A binder to this site on a Burkholderia lipoprotein had a mixed surface to satisfy: hydrophobic side chains on strands and loops, interspersed with acidic residues and backbone groups that need hydrogen-bond partners when buried. Every structure and outcome here reflects a computational model's view of the interface, not an experiment.

Target sequence: MRIPVFCLMLFVSMSARAGSACDGLLGDYAPAAGKPATLRVEKVGGKIVLRGRDAGQWSAETAPTQEAELETDGPDKAPPGACVLEVPGGELIKMPIGSPYQVTSITGNSFTTKHSTTGVLLRRVQGFQVDGIELYRVARRGDSPSAAAR

Starting nanobody: QVQLQESGGGLEQAGDSLRLSCAASGLTGRYVAVGWFRQAPGKEREFVAYIIISTGSAYYTNSVKGRFTISRDNAKNTVYLQMNSLKPEDTAVYYCARFNLNPFSREEKIPYYWGQGTQVTVSS

Numbering is sequential along each chain rather than by an antibody scheme, and residues belong to the binder unless marked as the target's. Each variant was built on the best design so far, the incumbent, and compared with it.

The first variant combined E107->Q and E108->K in CDR3. E107 had grazed target P75, and E108 target Q102, F111 and T113. The prediction pointed to a better binder, which became the incumbent. K108 formed a backbone-to-backbone hydrogen bond with target F111, while Q107 brushed target D76 and F111. Removing negative charge near an acidic loop may have helped, though neither substitution was tested alone.

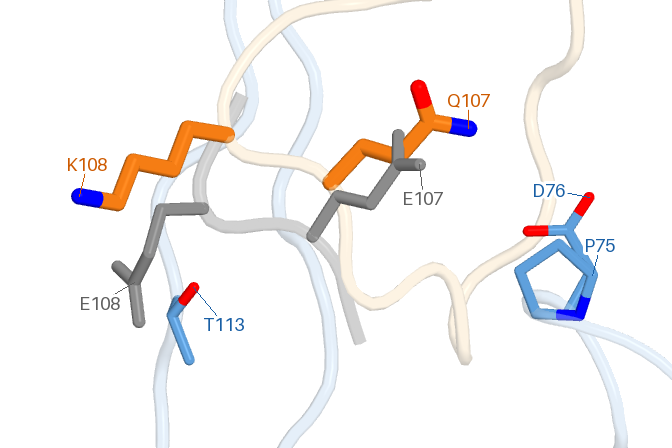
E107->Q and E108->K near target P75, D76 and T113, with old side chains gray, new ones orange and target residues blue. The close-ups each come from a single predicted structure, whose polar contacts are dashed; some don't hold up in repeat predictions, and the text doesn't count them.

Y31->F removed the hydroxyl from a CDR1 tyrosine that had lain against target E91 and hydrogen-bonded to it. This binder was predicted to underperform the incumbent. The ring moved to target L70 and V84, and neighboring R30 lost its salt bridge to target E91. Hydrophobic contact apparently did not repay the lost polar bonds.

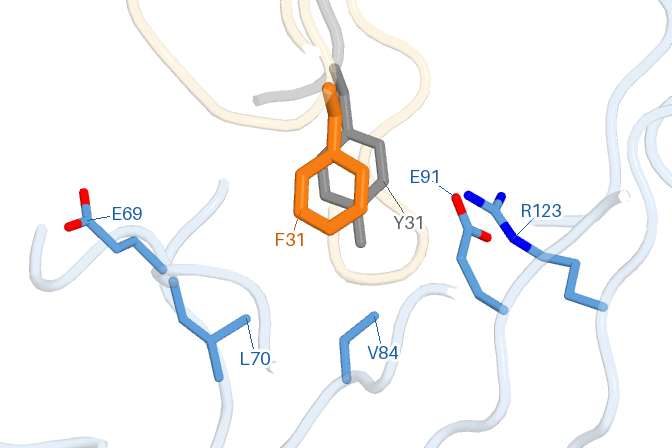
Y31->F with target L70, V84 and E91.

P103->Y came with Y112->I. P103 had nestled against target I93 and R123 and paired its backbone with target Q102; Y112 had touched target N109 and bonded to the backbone of target I106. Carrying both, the binder was expected to be far weaker. The model could not place it reliably, leaving no contacts to explain the loss.

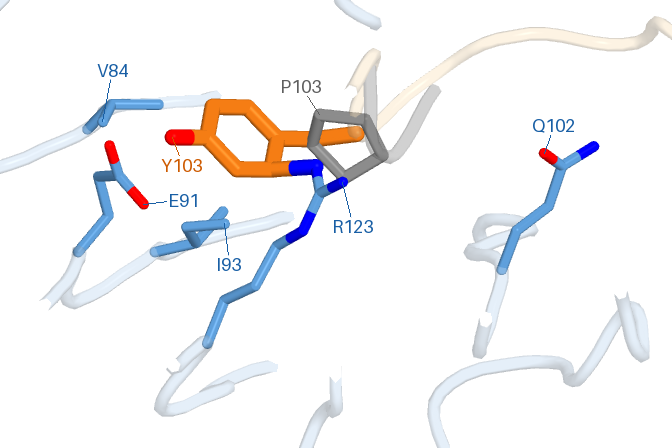
P103->Y with target I93, Q102 and R123.

Y50->H and Y59->V altered CDR2. Y50 had rested on target I106 and F128 and hydrogen-bonded to the backbone of target G127, while Y59 met target V125. The computed verdict was a far worse binder. H50 kept only glancing contacts, and V59 shifted to target G127 and F128. The smaller side chains probably covered this hydrophobic patch less well.

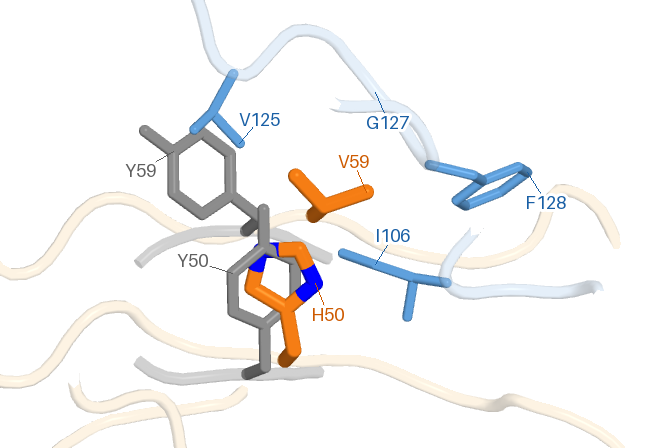
Y50->H and Y59->V with target I106, V125, G127 and F128.

I110->W enlarged a CDR3 residue lying against target T104, N109, S110 and F111. In the model, this binder roughly matched the incumbent, so isoleucine stayed. Tryptophan touched the same residues, suggesting room for bulk but little reward for it.

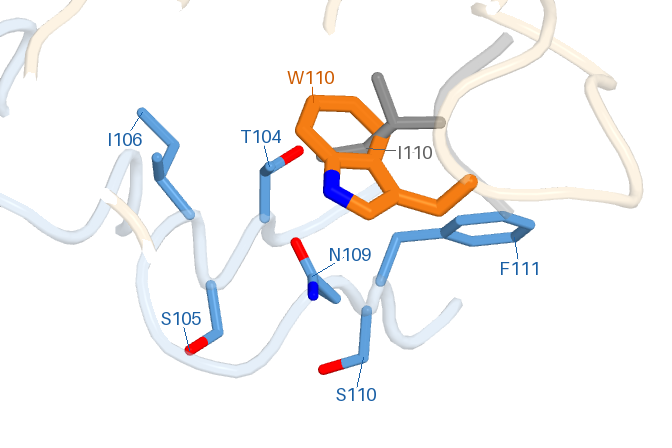
I110->W with target T104, N109, S110 and F111.

Q107->D and K109->G replaced residues in light contact with target F111 and, respectively, target D76 and N109. With these, predicted binding was far weaker, and no dependable binding geometry emerged. Repulsion from target D76 or a loop loosened by glycine could have contributed, but both were conjecture.

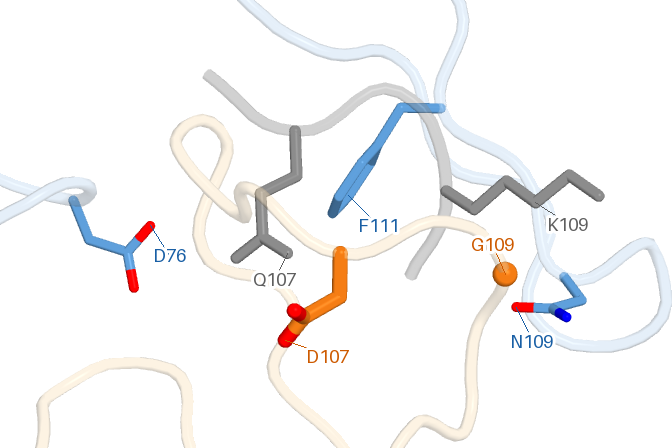
Q107->D and K109->G, overlaid on the incumbent's pose, with target D76, N109 and F111.

Y31->D and P103->E put acids in place of the tyrosine bonded to target E91 and the proline seated on target I93 and R123. The pair was modelled as a far worse binder, with its placement unresolved. An aspartate facing a glutamate, or a charge in the proline's seat, would plausibly be costly.

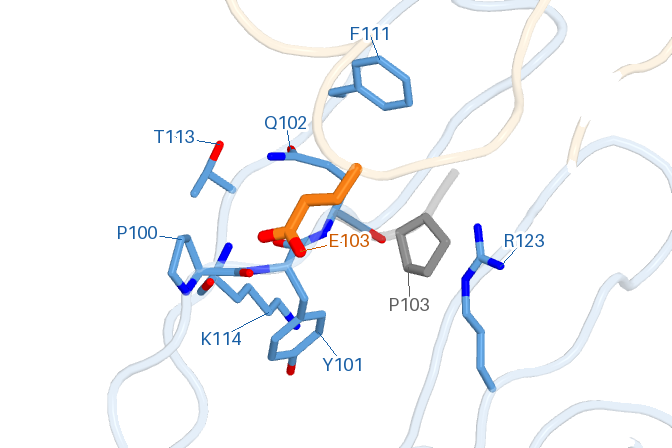
P103->E, overlaid on the incumbent's pose, with target Q102, F111 and R123.

S54->R changed a CDR2 residue with no consistent target contact. Alongside it, L101->I reshaped a CDR3 residue that touched target I106 and bonded through its backbone to target R123. This variant was predicted to outbind the incumbent and replaced it. R54 formed a salt bridge with target E86, while I101 kept leucine's contacts and added target T104 and V130. Either could have supplied the gain.

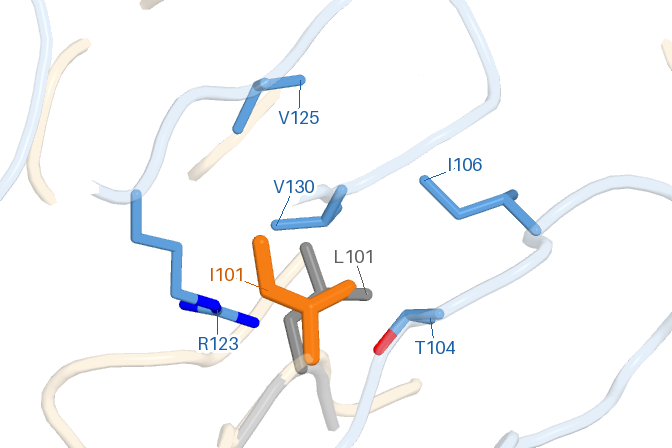
L101->I with target T104, I106, R123 and V130.

P111->K replaced a CDR3 proline that had no lasting contact with the target. Carrying it, the binder was expected to be stronger, and it became the incumbent. The lysine found no steady partner either, but I110 now reached target I106 and framework T61 met target F128. The benefit was presumably indirect, through loop shape or overall charge.

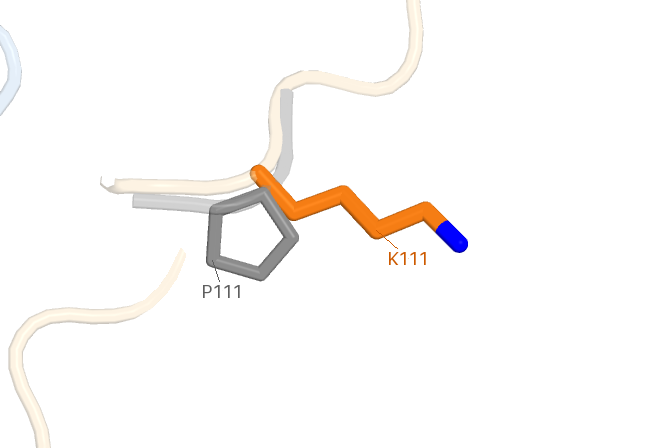
P111->K, with no target residue close enough to draw.

Y31->M was paired with T55->I, exchanging the hydrogen-bond partner of target E91 and a CDR2 threonine without a regular contact. The prediction was a worse binder. M31 still lay against target E91 but made no hydrogen bond, and I55 only skimmed target G89 and G90. The missing hydroxyl was again a likely cause, though I55 may have shared the blame.

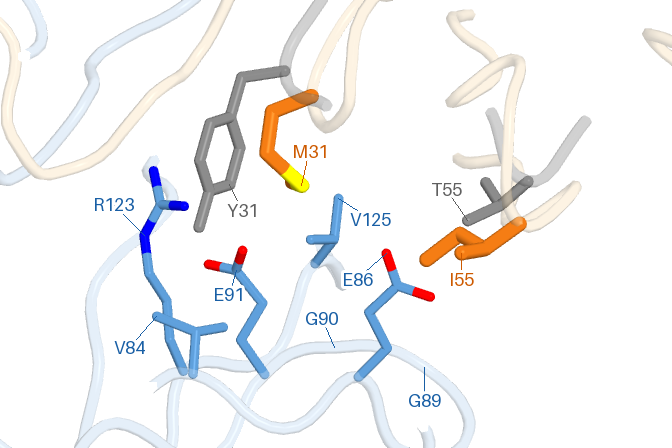
Y31->M and T55->I with target G89, G90 and E91.

P103->T and I110->Y changed the proline on target I93 and R123 and the isoleucine on target T104, I106, N109 and F111. This binder fell far short of the incumbent in the model. T103 gained hydrogen bonds to target E91 and R123, and Y110 to target T104, but position 103 lost its backbone pairing with target Q102. Since position 110 had tolerated tryptophan, losing proline's rigid shape seemed the likelier cause.

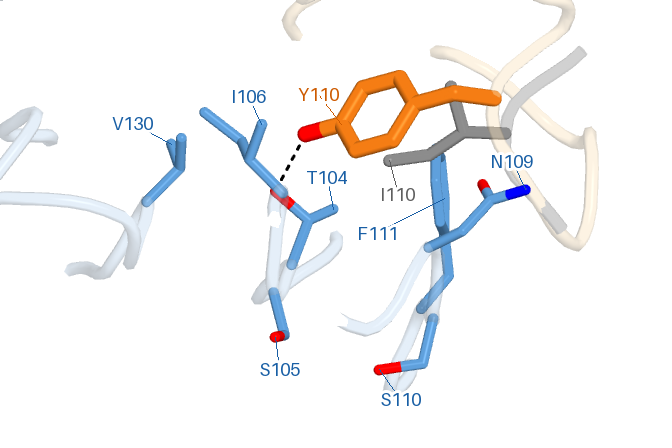
I110->Y with target T104, I106, N109 and F111.

I101->L restored leucine where isoleucine touched target I106 and made a backbone bond to target R123. With it, computed binding was about the same, and I101 stayed. Leucine made both contacts too, which suggested that R54 had provided most of the earlier joint gain.

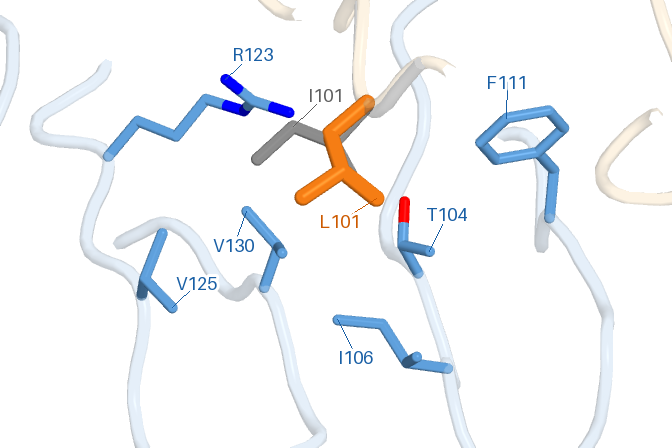
I101->L with target T104, I106 and R123.

F99->G removed a CDR3 ring that leaned on target I106. The model indicated a far worse binder. Glycine had no stable contact, and both framework F47 and I101 also lost hold of target I106. The ring therefore appeared to support a whole hydrophobic cluster.

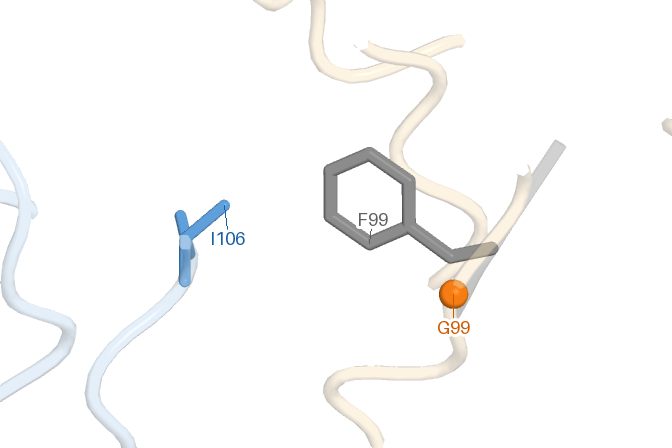
F99->G with target I106.

N102->H replaced an asparagine that sat against target D76 and hydrogen-bonded to its backbone. This binder was predicted to be about level with the incumbent, which was retained. Histidine kept the contact without the bond, while R106 and I110 gained bonds to the backbone of target K77 and N109, respectively. Gains and losses may have cancelled.

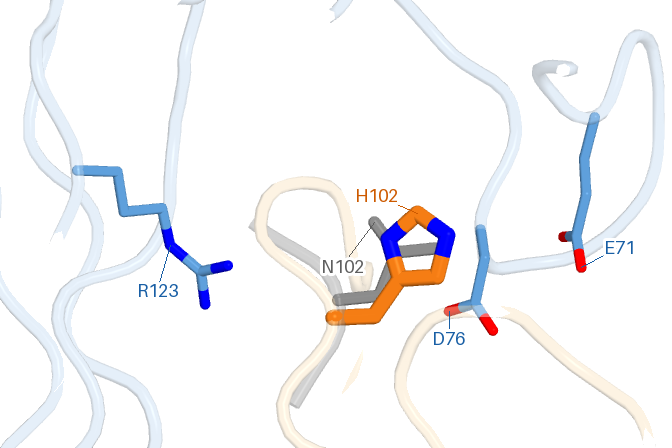
N102->H with target E71, D76 and R123.

Y31->F and F99->E changed the residues contacting target E91 and I106, respectively. Carrying both, the binder was expected to be far weaker. F31 again moved to target L70 and V84, and E99 left target I106 for target F128. The drop exceeded that seen earlier for Y31->F alone, suggesting that a carboxylate could not stand in for the ring.

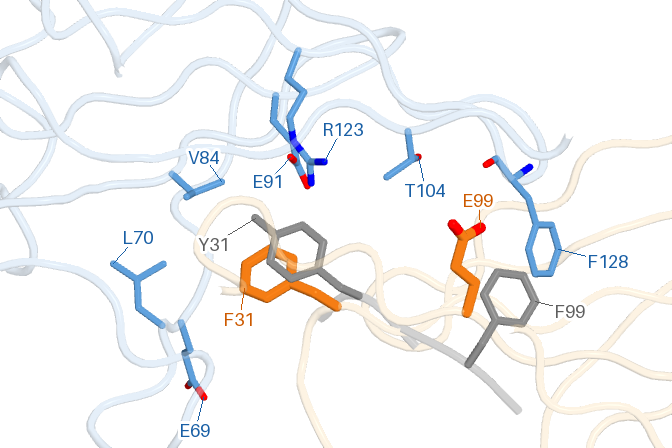
Y31->F and F99->E with target L70, V84, E91 and F128.

F104->M came with K108->L. F104 had fitted among target A78, P79, V84 and I93, and K108 had paired backbones with target F111. Together they gave a far worse predicted binder. M104 reached only target A78 and P79, and L108 lost the backbone bond. Poorer filling of the hollow, the missing bond or the lost charge could each have mattered.

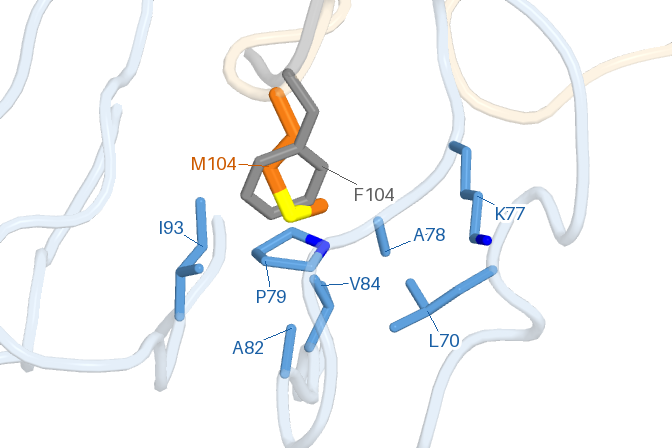
F104->M with target A78, P79, V84 and I93.

The best design overall carried S54->R, L101->I, E107->Q, E108->K and P111->K. It was predicted to bind far better than the starting nanobody, with moderate confidence in the modelled interface.

Final sequence: QVQLQESGGGLEQAGDSLRLSCAASGLTGRYVAVGWFRQAPGKEREFVAYIIIRTGSAYYTNSVKGRFTISRDNAKNTVYLQMNSLKPEDTAVYYCARFNINPFSRQKKIKYYWGQGTQVTVSS

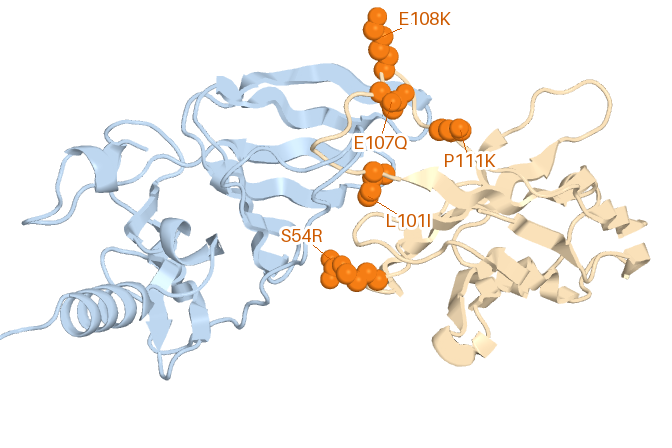
The whole final complex, with the target pale blue, the binder pale orange and side chains that differ from the start as orange spheres.

The predictions favored aromatic cover for target I106, V125 and F128, supplied by F99, Y50 and Y59 beside the untested F47. They also favored keeping a rigid P103 and a bulky, hydrophobic F104 near target I93, although among these positions only 99 was changed alone. The acidic side called for polar partners: a hydrogen-bonding tyrosine at 31 for target E91, and probably an arginine at 54 for target E86.

Elsewhere in CDR3, the preferred design had neutral or positive residues at 107 and 108, backbone pairing with target F111, and lysine rather than proline at 111. Position 101 accepted leucine or isoleucine, 102 asparagine or histidine, and 110 isoleucine or tryptophan. The changes to avoid, by these predictions, were adding acids at the interface, shrinking the contacting aromatics and giving up backbone pairing, even in exchange for new side-chain hydrogen bonds.